# Editing a nanobody against a Bacillaceae SHSP domain

A helical phenylalanine stands out on the target, an SHSP domain-containing protein from Bacillaceae. It shares the binding site with strands bearing a valine and several glutamines.

Target sequence: MPLIPQEPTRPFDTIRREMERFFDPANWSFFQSQVLQTDVYETDTEVVVECAIPGVKKKEDIRIHLDGQQLTIQAVIQRHHTVEHENRRFHREERYYGQFQRTITLPHPVEEEGIKASYRNGILEVRMKKSAPVAKNRIDIDFH

Starting nanobody: EVQLVESGGGLVQAGGSLRLSCVASGITVSEGVLAWYRQPPGNERDWVATIYKDGTNYADSVKGRFTVSRDNAKNTLYLQMNSLEPEDTATYYCWDFWEQIWGQGTLVTVSS

Co-folded model of the target and the binder:
Amino acid sequence: MPLIPQEPTRPFDTIRREMERFFDPANWSFFQSQVLQTDVYETDTEVVVECAIPGVKKKEDIRIHLDGQQLTIQAVIQRHHTVEHENRRFHREERYYGQFQRTITLPHPVEEEGIKASYRNGILEVRMKKSAPVAKNRIDIDFH
Amino acid sequence: EVQLVESGGGLVQAGGSLRLSCVASGITVSEGVLAWYRQPPGNERDWVATIYKDGTNYADSVKGRFTVSRDNAKNTLYLQMNSLEPEDTATYYCWDFWEQIWGQGTLVTVSS
Repeated sequence: MPLIPQEPTRPFDTIRREMERFFDPANWSFFQSQVLQTDVYETDTEVVVECAIPGVKKKEDIRIHLDGQQLTIQAVIQRHHTVEHENRRFHREERYYGQFQRTITLPHPVEEEGIKASYRNGILEVRMKKSAPVAKNRIDIDFH
Repeated sequence: EVQLVESGGGLVQAGGSLRLSCVASGITVSEGVLAWYRQPPGNERDWVATIYKDGTNYADSVKGRFTVSRDNAKNTLYLQMNSLEPEDTATYYCWDFWEQIWGQGTLVTVSS
């Protein structure tokens, strides 16, 4: 009678570590959505995107592009090493660094003027004024 | 218009060295986040290295053998490849993160 499972599978962390070795974070679309976690909400007059980007040190390391209703956020998170190195012995090293990008489809058309972006406490906030929605085409039916 | 043009590929014997160039236009290499990728024949494209303003990351398979550098005056990214092995045979691509563009590639063949 078996008392324990007989064949261990590869640990989940081992599979993840192998993927990190072969792929730069920019090519991990699956993982990029987990790093750039994003909330999108709207008010009567605005669409607001809040994106968690911990560890950005300089404002030029975040870029925001709007193309129609597609909002693209790009970020670079650099691992800081001081010029004075401690001999560090890591027991766990899970923080992300590198390049990250995410494109979000907005729930409403927005004006390109007056967009306000701020980065505070590791959260990027992008506020956009709503514009008139694109008119839907009706399909006419000839009825006789 | 942003363009990346790779050159310097060719046939080289195992143990040899080769330097690839990626000339950029429409972007400034000193301000960029640029990468080298390679695609072995019949395989998927693999990440090789990425240069940031503050440092460079390398894939484990090339660490210690490959070096990325920039020449800001020529707006050019380099990949110095030393101690080449047959498994380094691939088409090598330059890539820019901010503009999300690829070069057209340069073929490196390492013979035994």

All structures and binding effects described here are computed predictions, not measurements. Numbering runs sequentially along each chain and follows no antibody scheme.

## Trp98Gln

Q: The binder's CDR3 Trp98 rests against target Asp61, Arg63, Gln74 and Val76, with a backbone hydrogen bond to Gln74. In predicted binding, is Trp98Gln an improvement or a regression from the starting design?

A: A large regression. The candidate has no reliable pose, probably because glutamine cannot replace the broad indole surface.

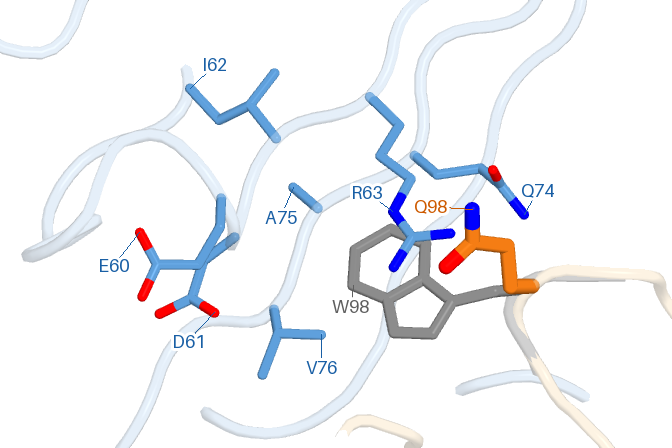
Trp98Gln on the earlier pose, with the old side chain gray, the new one orange and target residues, including Arg63 and Val76, blue. Dashes in these pictures mark polar contacts in a single prediction; the text follows the consensus of the predictions, so the two can differ.

## Trp98His

Q: If you try Trp98His, putting a smaller ring against those four target residues, what outcome would you anticipate?

A: A steep predicted decline. No binding pose is well defined, which suggests that aromatic character alone is insufficient.

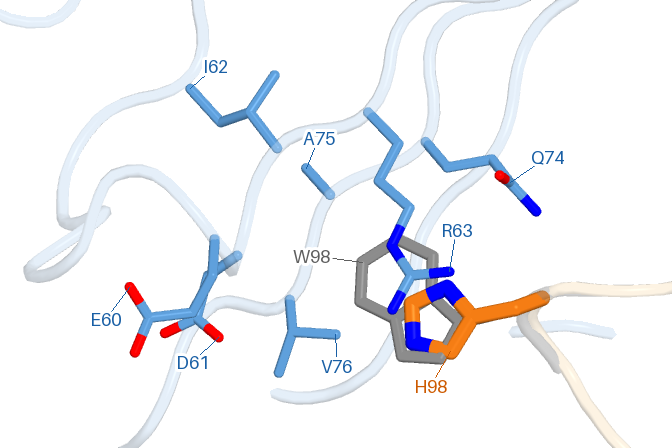
Trp98His on the earlier pose, beside target Asp61, Arg63 and Gln74.

## Gly32Ser

Q: The binder's Gly32, in CDR1, makes no lasting target contact. Is Gly32Ser harmful or helpful?

A: Neither, by prediction. Serine finds no steady partner either. The pose shifts, adding packing at target Ala75 and Val76 but losing some at Gln101, changes that may cancel.

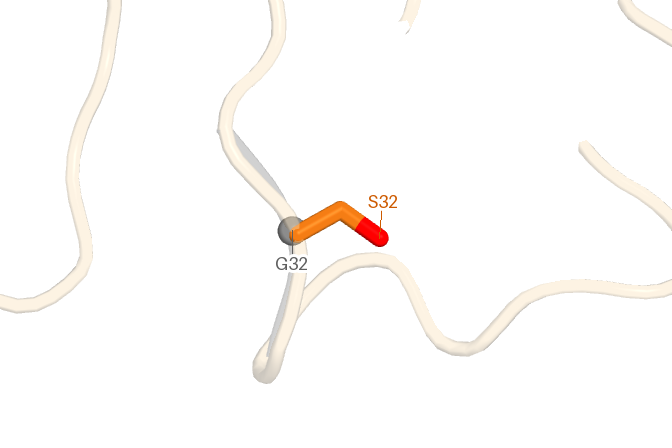
Gly32Ser, with the old binder laid onto the new pose and no target residue nearby.

## Trp98Asn

Q: Trp98Asn replaces the binder's ring against target Arg63 and Val76 with a short amide. How would you characterise the outcome?

A: Severely impaired predicted binding. The candidate cannot be placed with confidence, again plausibly through lost packing area.

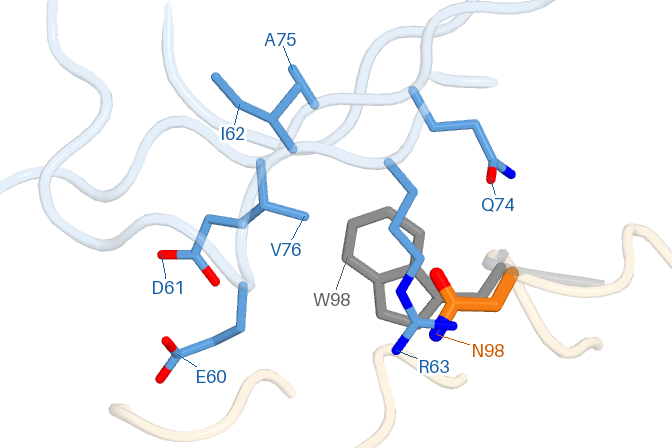
Trp98Asn on the earlier pose, near target Arg63, Gln74 and Val76.

## Thr50Lys

Q: The binder's Thr50, in CDR2, only grazes target Gln99. Is Thr50Lys an improvement or a regression over the current lead?

A: A predicted regression. The pose becomes uncertain, and a long, charged side chain may fit poorly here.

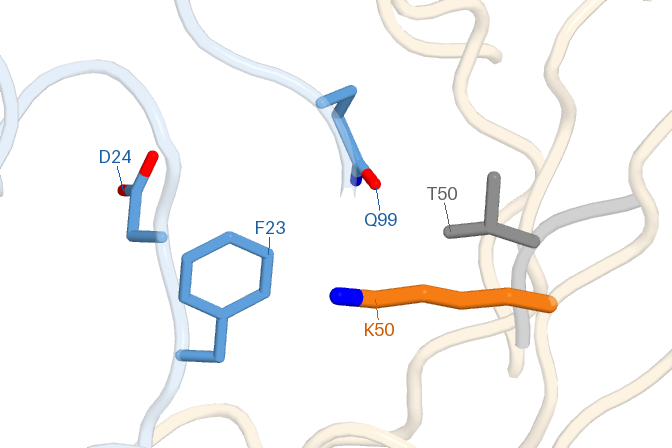
Thr50Lys with target Phe23, Asp24 and Gln99.

## Trp98Asp

Q: What would you expect from Trp98Asp, which puts an acid where the binder's tryptophan meets target Asp61 and Arg63?

A: A large decline in computed binding, with no dependable pose. Losing the indole is the likeliest cause, as with the other replacements.

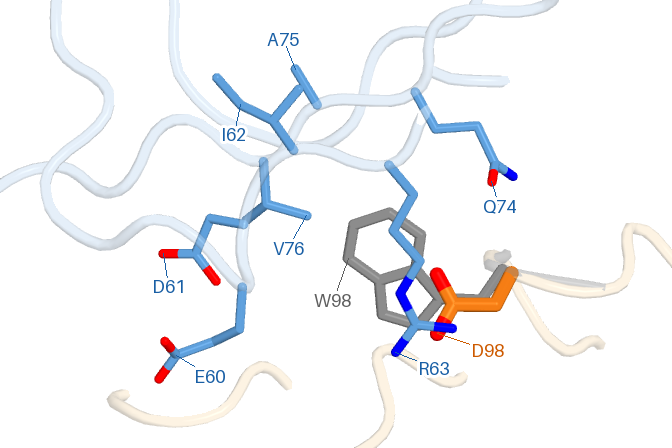
Trp98Asp on the earlier pose, beside target Asp61, Arg63 and Val76.

## Asn57Lys

Q: The binder's Asn57, in CDR2, brushes target Tyr97. Is Asn57Lys harmful or helpful?

A: Neither, the prediction suggests. Lysine forms a salt bridge with target Asp24 and a hydrogen bond to Tyr97's backbone. In the shifted pose, however, binder Tyr52 loses its bond to target Gln99 and binder Lys53 nears the like-charged target Lys58, perhaps offsetting the gains.

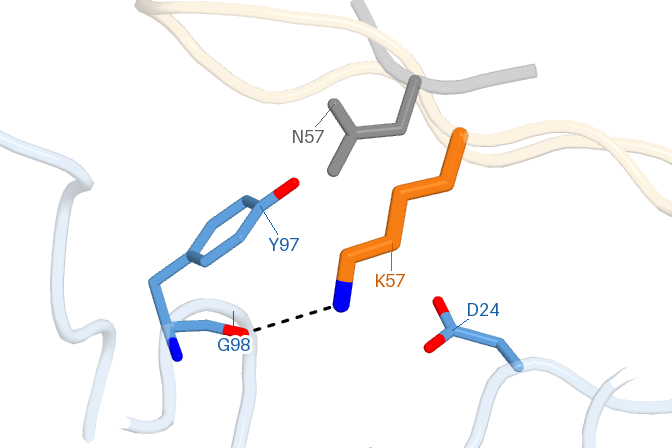
Asn57Lys with target Asp24, Tyr97 and Gly98.

## Gly55Asp

Q: The binder's Gly55, in CDR2, has no regular target partner. How would you characterise the outcome of Gly55Asp?

A: Improved predicted binding, making this candidate the current lead. Aspartate only skims target Gln78, but the pose shifts. Binder Tyr52 trades its hydrogen bond with target Gln99 for one with Asp61, and binder Lys53 gains a salt bridge to that same acid. The benefit may therefore be indirect.

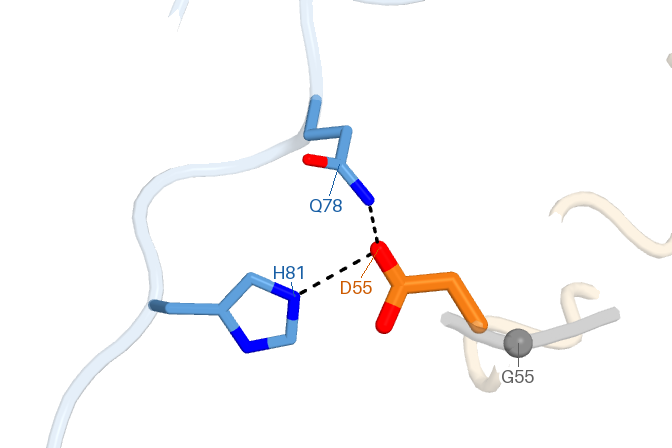
Gly55Asp with target Gln78 and His81.

## Phe97Leu

Q: The binder's CDR3 Phe97 lies against target Gln74, Gln99, Phe100 and Gln101, with a backbone hydrogen bond to Gln74. Is Phe97Leu an improvement or a regression?

A: A large predicted regression, leaving no trustworthy pose. Leucine is hydrophobic too, but its branched shape probably covers these strands less well than a flat ring.

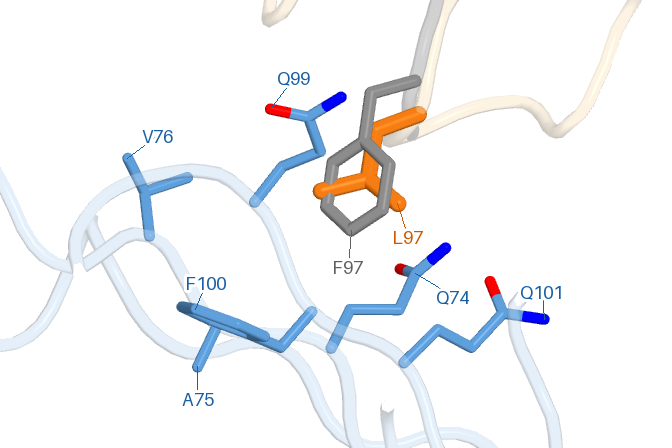
Phe97Leu with target Gln74, Gln99, Phe100 and Gln101.

## Tyr52Phe

Q: The binder's CDR2 Tyr52 touches target Val76 and Asp61, hydrogen-bonding to the latter. If you try Tyr52Phe, what would you anticipate?

A: A decline in modelled binding. The ring meets target Val76 and Gln78 but loses Asp61, suggesting that the hydroxyl matters.

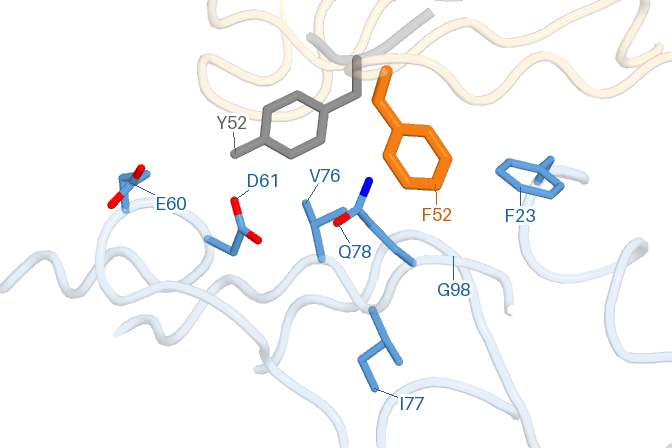
Tyr52Phe with target Asp61, Val76 and Gln78.

## Tyr52His

Q: Tyr52His puts a smaller, polar ring where the binder meets target Asp61 and Val76. Is it harmful or helpful?

A: Harmful, by prediction. Histidine bonds to target Gln78 instead, and the shifted pose loses framework contacts with target Phe23 and Pro25. It may be too short to do tyrosine's job.

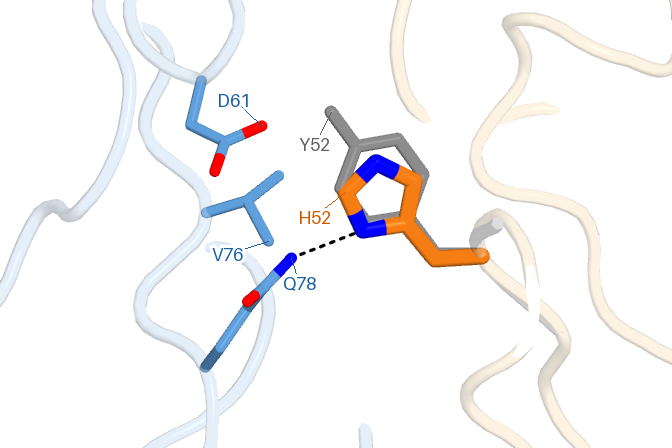
Tyr52His, with the old binder laid onto the new pose, near target Asp61, Val76 and Gln78.

## Val33Phe

Q: The binder's Val33, in CDR1, leans on target Gln99. How would you characterise the outcome of Val33Phe?

A: Improved computed binding, and the edit joins Gly55Asp in the current lead. Phenylalanine reaches both target Val76 and Gln99, while binder Thr50 settles against target Phe23. The larger side chain likely fills space that valine leaves open.

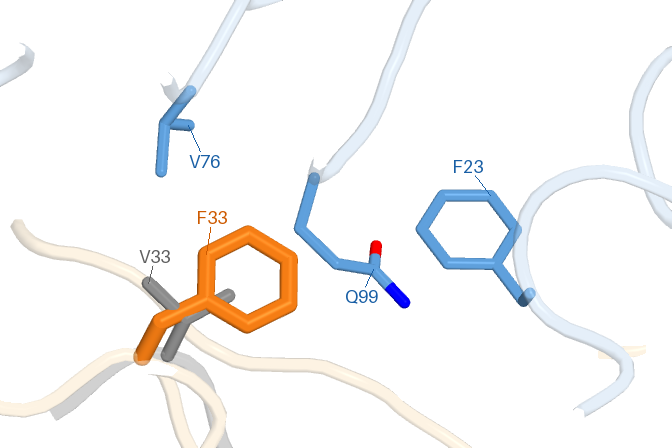
Val33Phe with target Phe23, Val76 and Gln99.

## Asn57Tyr

Q: The binder's Asn57 now makes glancing contact with target Phe23. Is Asn57Tyr an improvement or a regression?

A: A predicted improvement, also carried into the current lead. Tyrosine nestles against target Phe23, Arg79 and Tyr97 and hydrogen-bonds to Arg79's backbone, while binder Asp55 gains a bond to target Gln78. A ring with a polar tip seems to suit this mixed surface, outweighing some lost framework packing.

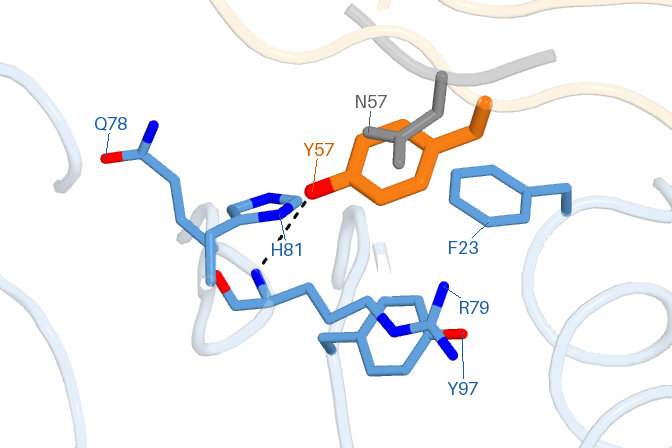
Asn57Tyr with target Phe23, Arg79 and Tyr97.

## Asp54Glu

Q: The binder's Asp54, in CDR2, now lacks a persistent target contact. What would you anticipate from Asp54Glu?

A: Essentially no predicted change. The longer acid just reaches target Gln78, apparently too lightly to matter.

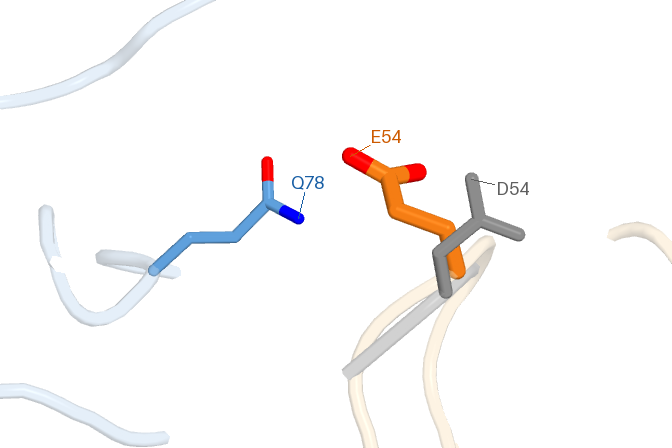
Asp54Glu with target Gln78.

## Thr50Asp

Q: The binder's Thr50 now sits against target Phe23. Is Thr50Asp harmful or helpful?

A: Harmful to modelled binding. Aspartate holds no steady contact, and the pose shifts, parting binder Tyr57 from target Phe23 and binder Trp95 and Trp102 from target Trp28. Together with Thr50Lys, this suggests that either charge is unwelcome here.

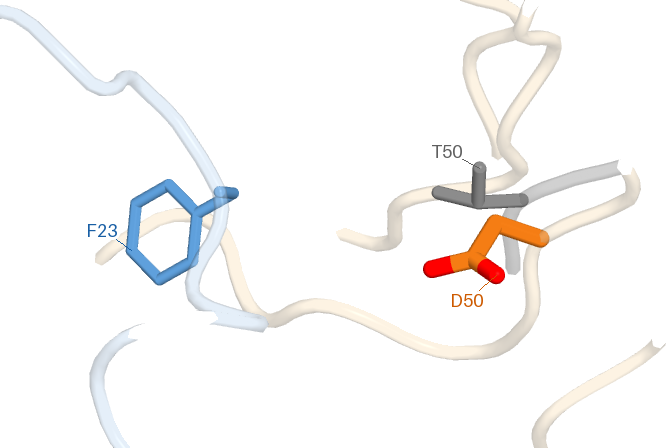
Thr50Asp with target Phe23.

## Asp55Glu

Q: The binder's Asp55 hydrogen-bonds to target Gln78. How would you characterise the outcome of Asp55Glu?

A: Essentially unchanged predicted binding, so aspartate stays. Glutamate rests against Gln78 without the hydrogen bond, which suggests that this bond is dispensable.

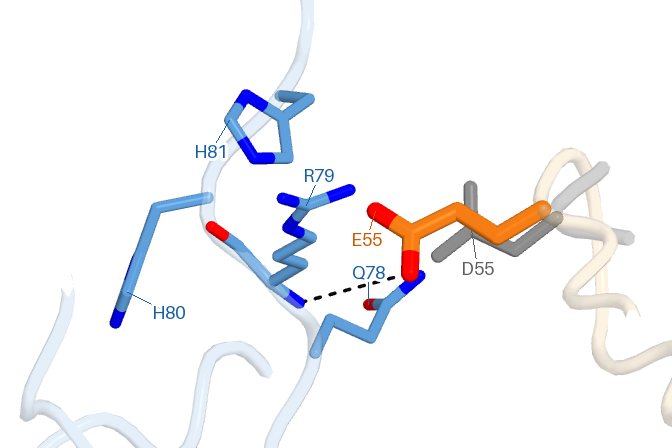
Asp55Glu with target Gln78, Arg79, His80 and His81.

## Tyr58Phe

Q: The binder's Tyr58, in CDR2, does not consistently touch the target. Is Tyr58Phe an improvement or a regression?

A: Neither; it is predicted to perform on par and is not kept. Phenylalanine makes no steady contact either, so the hydroxyl probably contributes little.

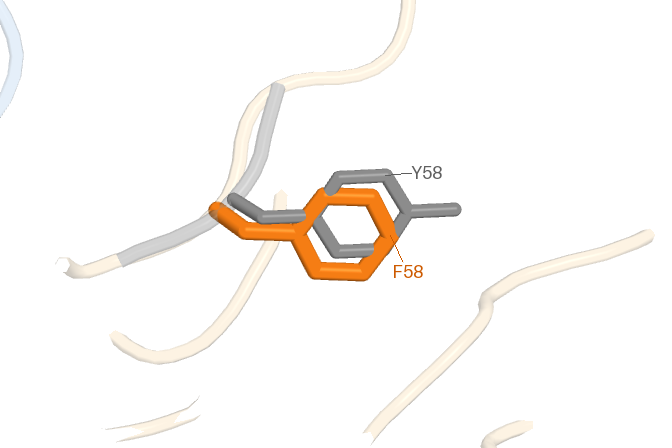
Tyr58Phe, with no target residue close enough to draw.

## Tyr52Arg

Q: The binder's Tyr52 hydrogen-bonds to target Asp61 and lies against it, Val76 and Gln78. If you try Tyr52Arg, what would you anticipate?

A: A large predicted decline. Arginine forms a salt bridge with target Asp61, bonds to Glu60's backbone and still touches Val76. Yet binder Lys53 loses its own bridge to Asp61 and approaches target Lys58, and binder Asp55 loses its bond to Gln78. Adjacent positive charges may be competing for one acidic patch.

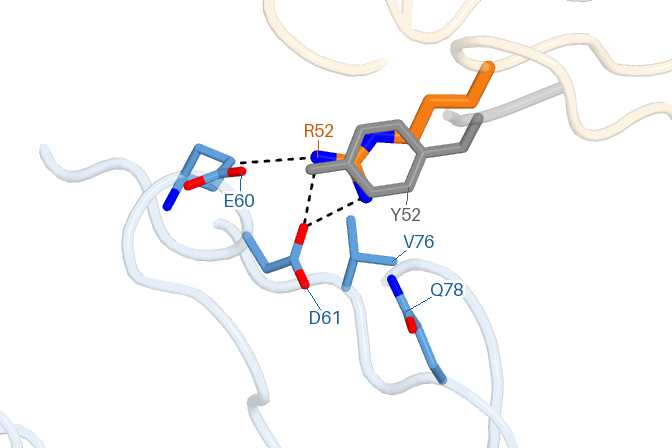
Tyr52Arg with target Glu60, Asp61, Val76 and Gln78.

## Val33Phe, Gly55Asp and Asn57Tyr together

The best design carries these three edits. It is predicted to bind far better than the start, with moderate confidence in its modelled interface.

Final sequence: EVQLVESGGGLVQAGGSLRLSCVASGITVSEGFLAWYRQPPGNERDWVATIYKDDTYYADSVKGRFTVSRDNAKNTLYLQMNSLEPEDTATYYCWDFWEQIWGQGTLVTVSS

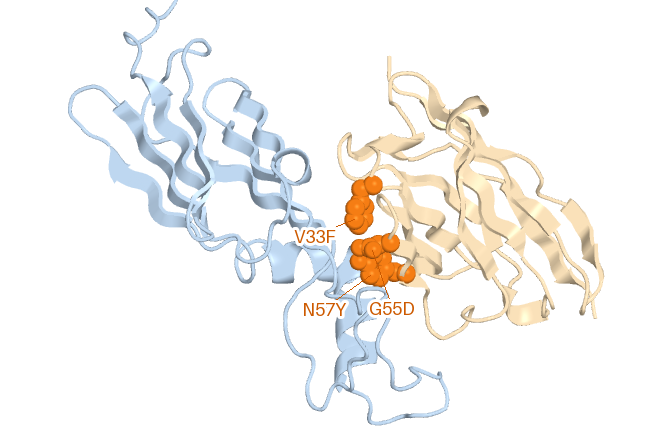
The whole final complex, with the target pale blue, the binder pale orange and the side chains that differ from the start as orange spheres.

## What does this target want from a binder?

The predictions favor large aromatic side chains against the target's strands. Binder Phe97 and Trp98 appear to anchor the interface around target Gln74 and Val76, and every replacement tried for them fares far worse. Phenylalanine at binder position 33 extends that packing, and tyrosine at 57 links the target's Phe23 to its loop residues Arg79 and Tyr97. Binder Tyr37, Trp47, Trp95 and Trp102 cover the helical part of the site, though no edit tests them.

At the target's acidic Glu60 and Asp61, the favored arrangement is binder Tyr52, supplying both ring and hydroxyl, beside a salt-bridging Lys53. Binder position 55 does about equally well with either acid, and position 50 does best with its small, neutral threonine.

The predictions argue against shrinking the binder's rings at 97 and 98, replacing Tyr52 or placing a charge at 50. Conservative edits at the loosely engaged positions 32, 54 and 58 change little, and a new salt bridge brings no predicted gain in the candidates where it arrives through Asn57Lys or Tyr52Arg, both of which give up existing contacts.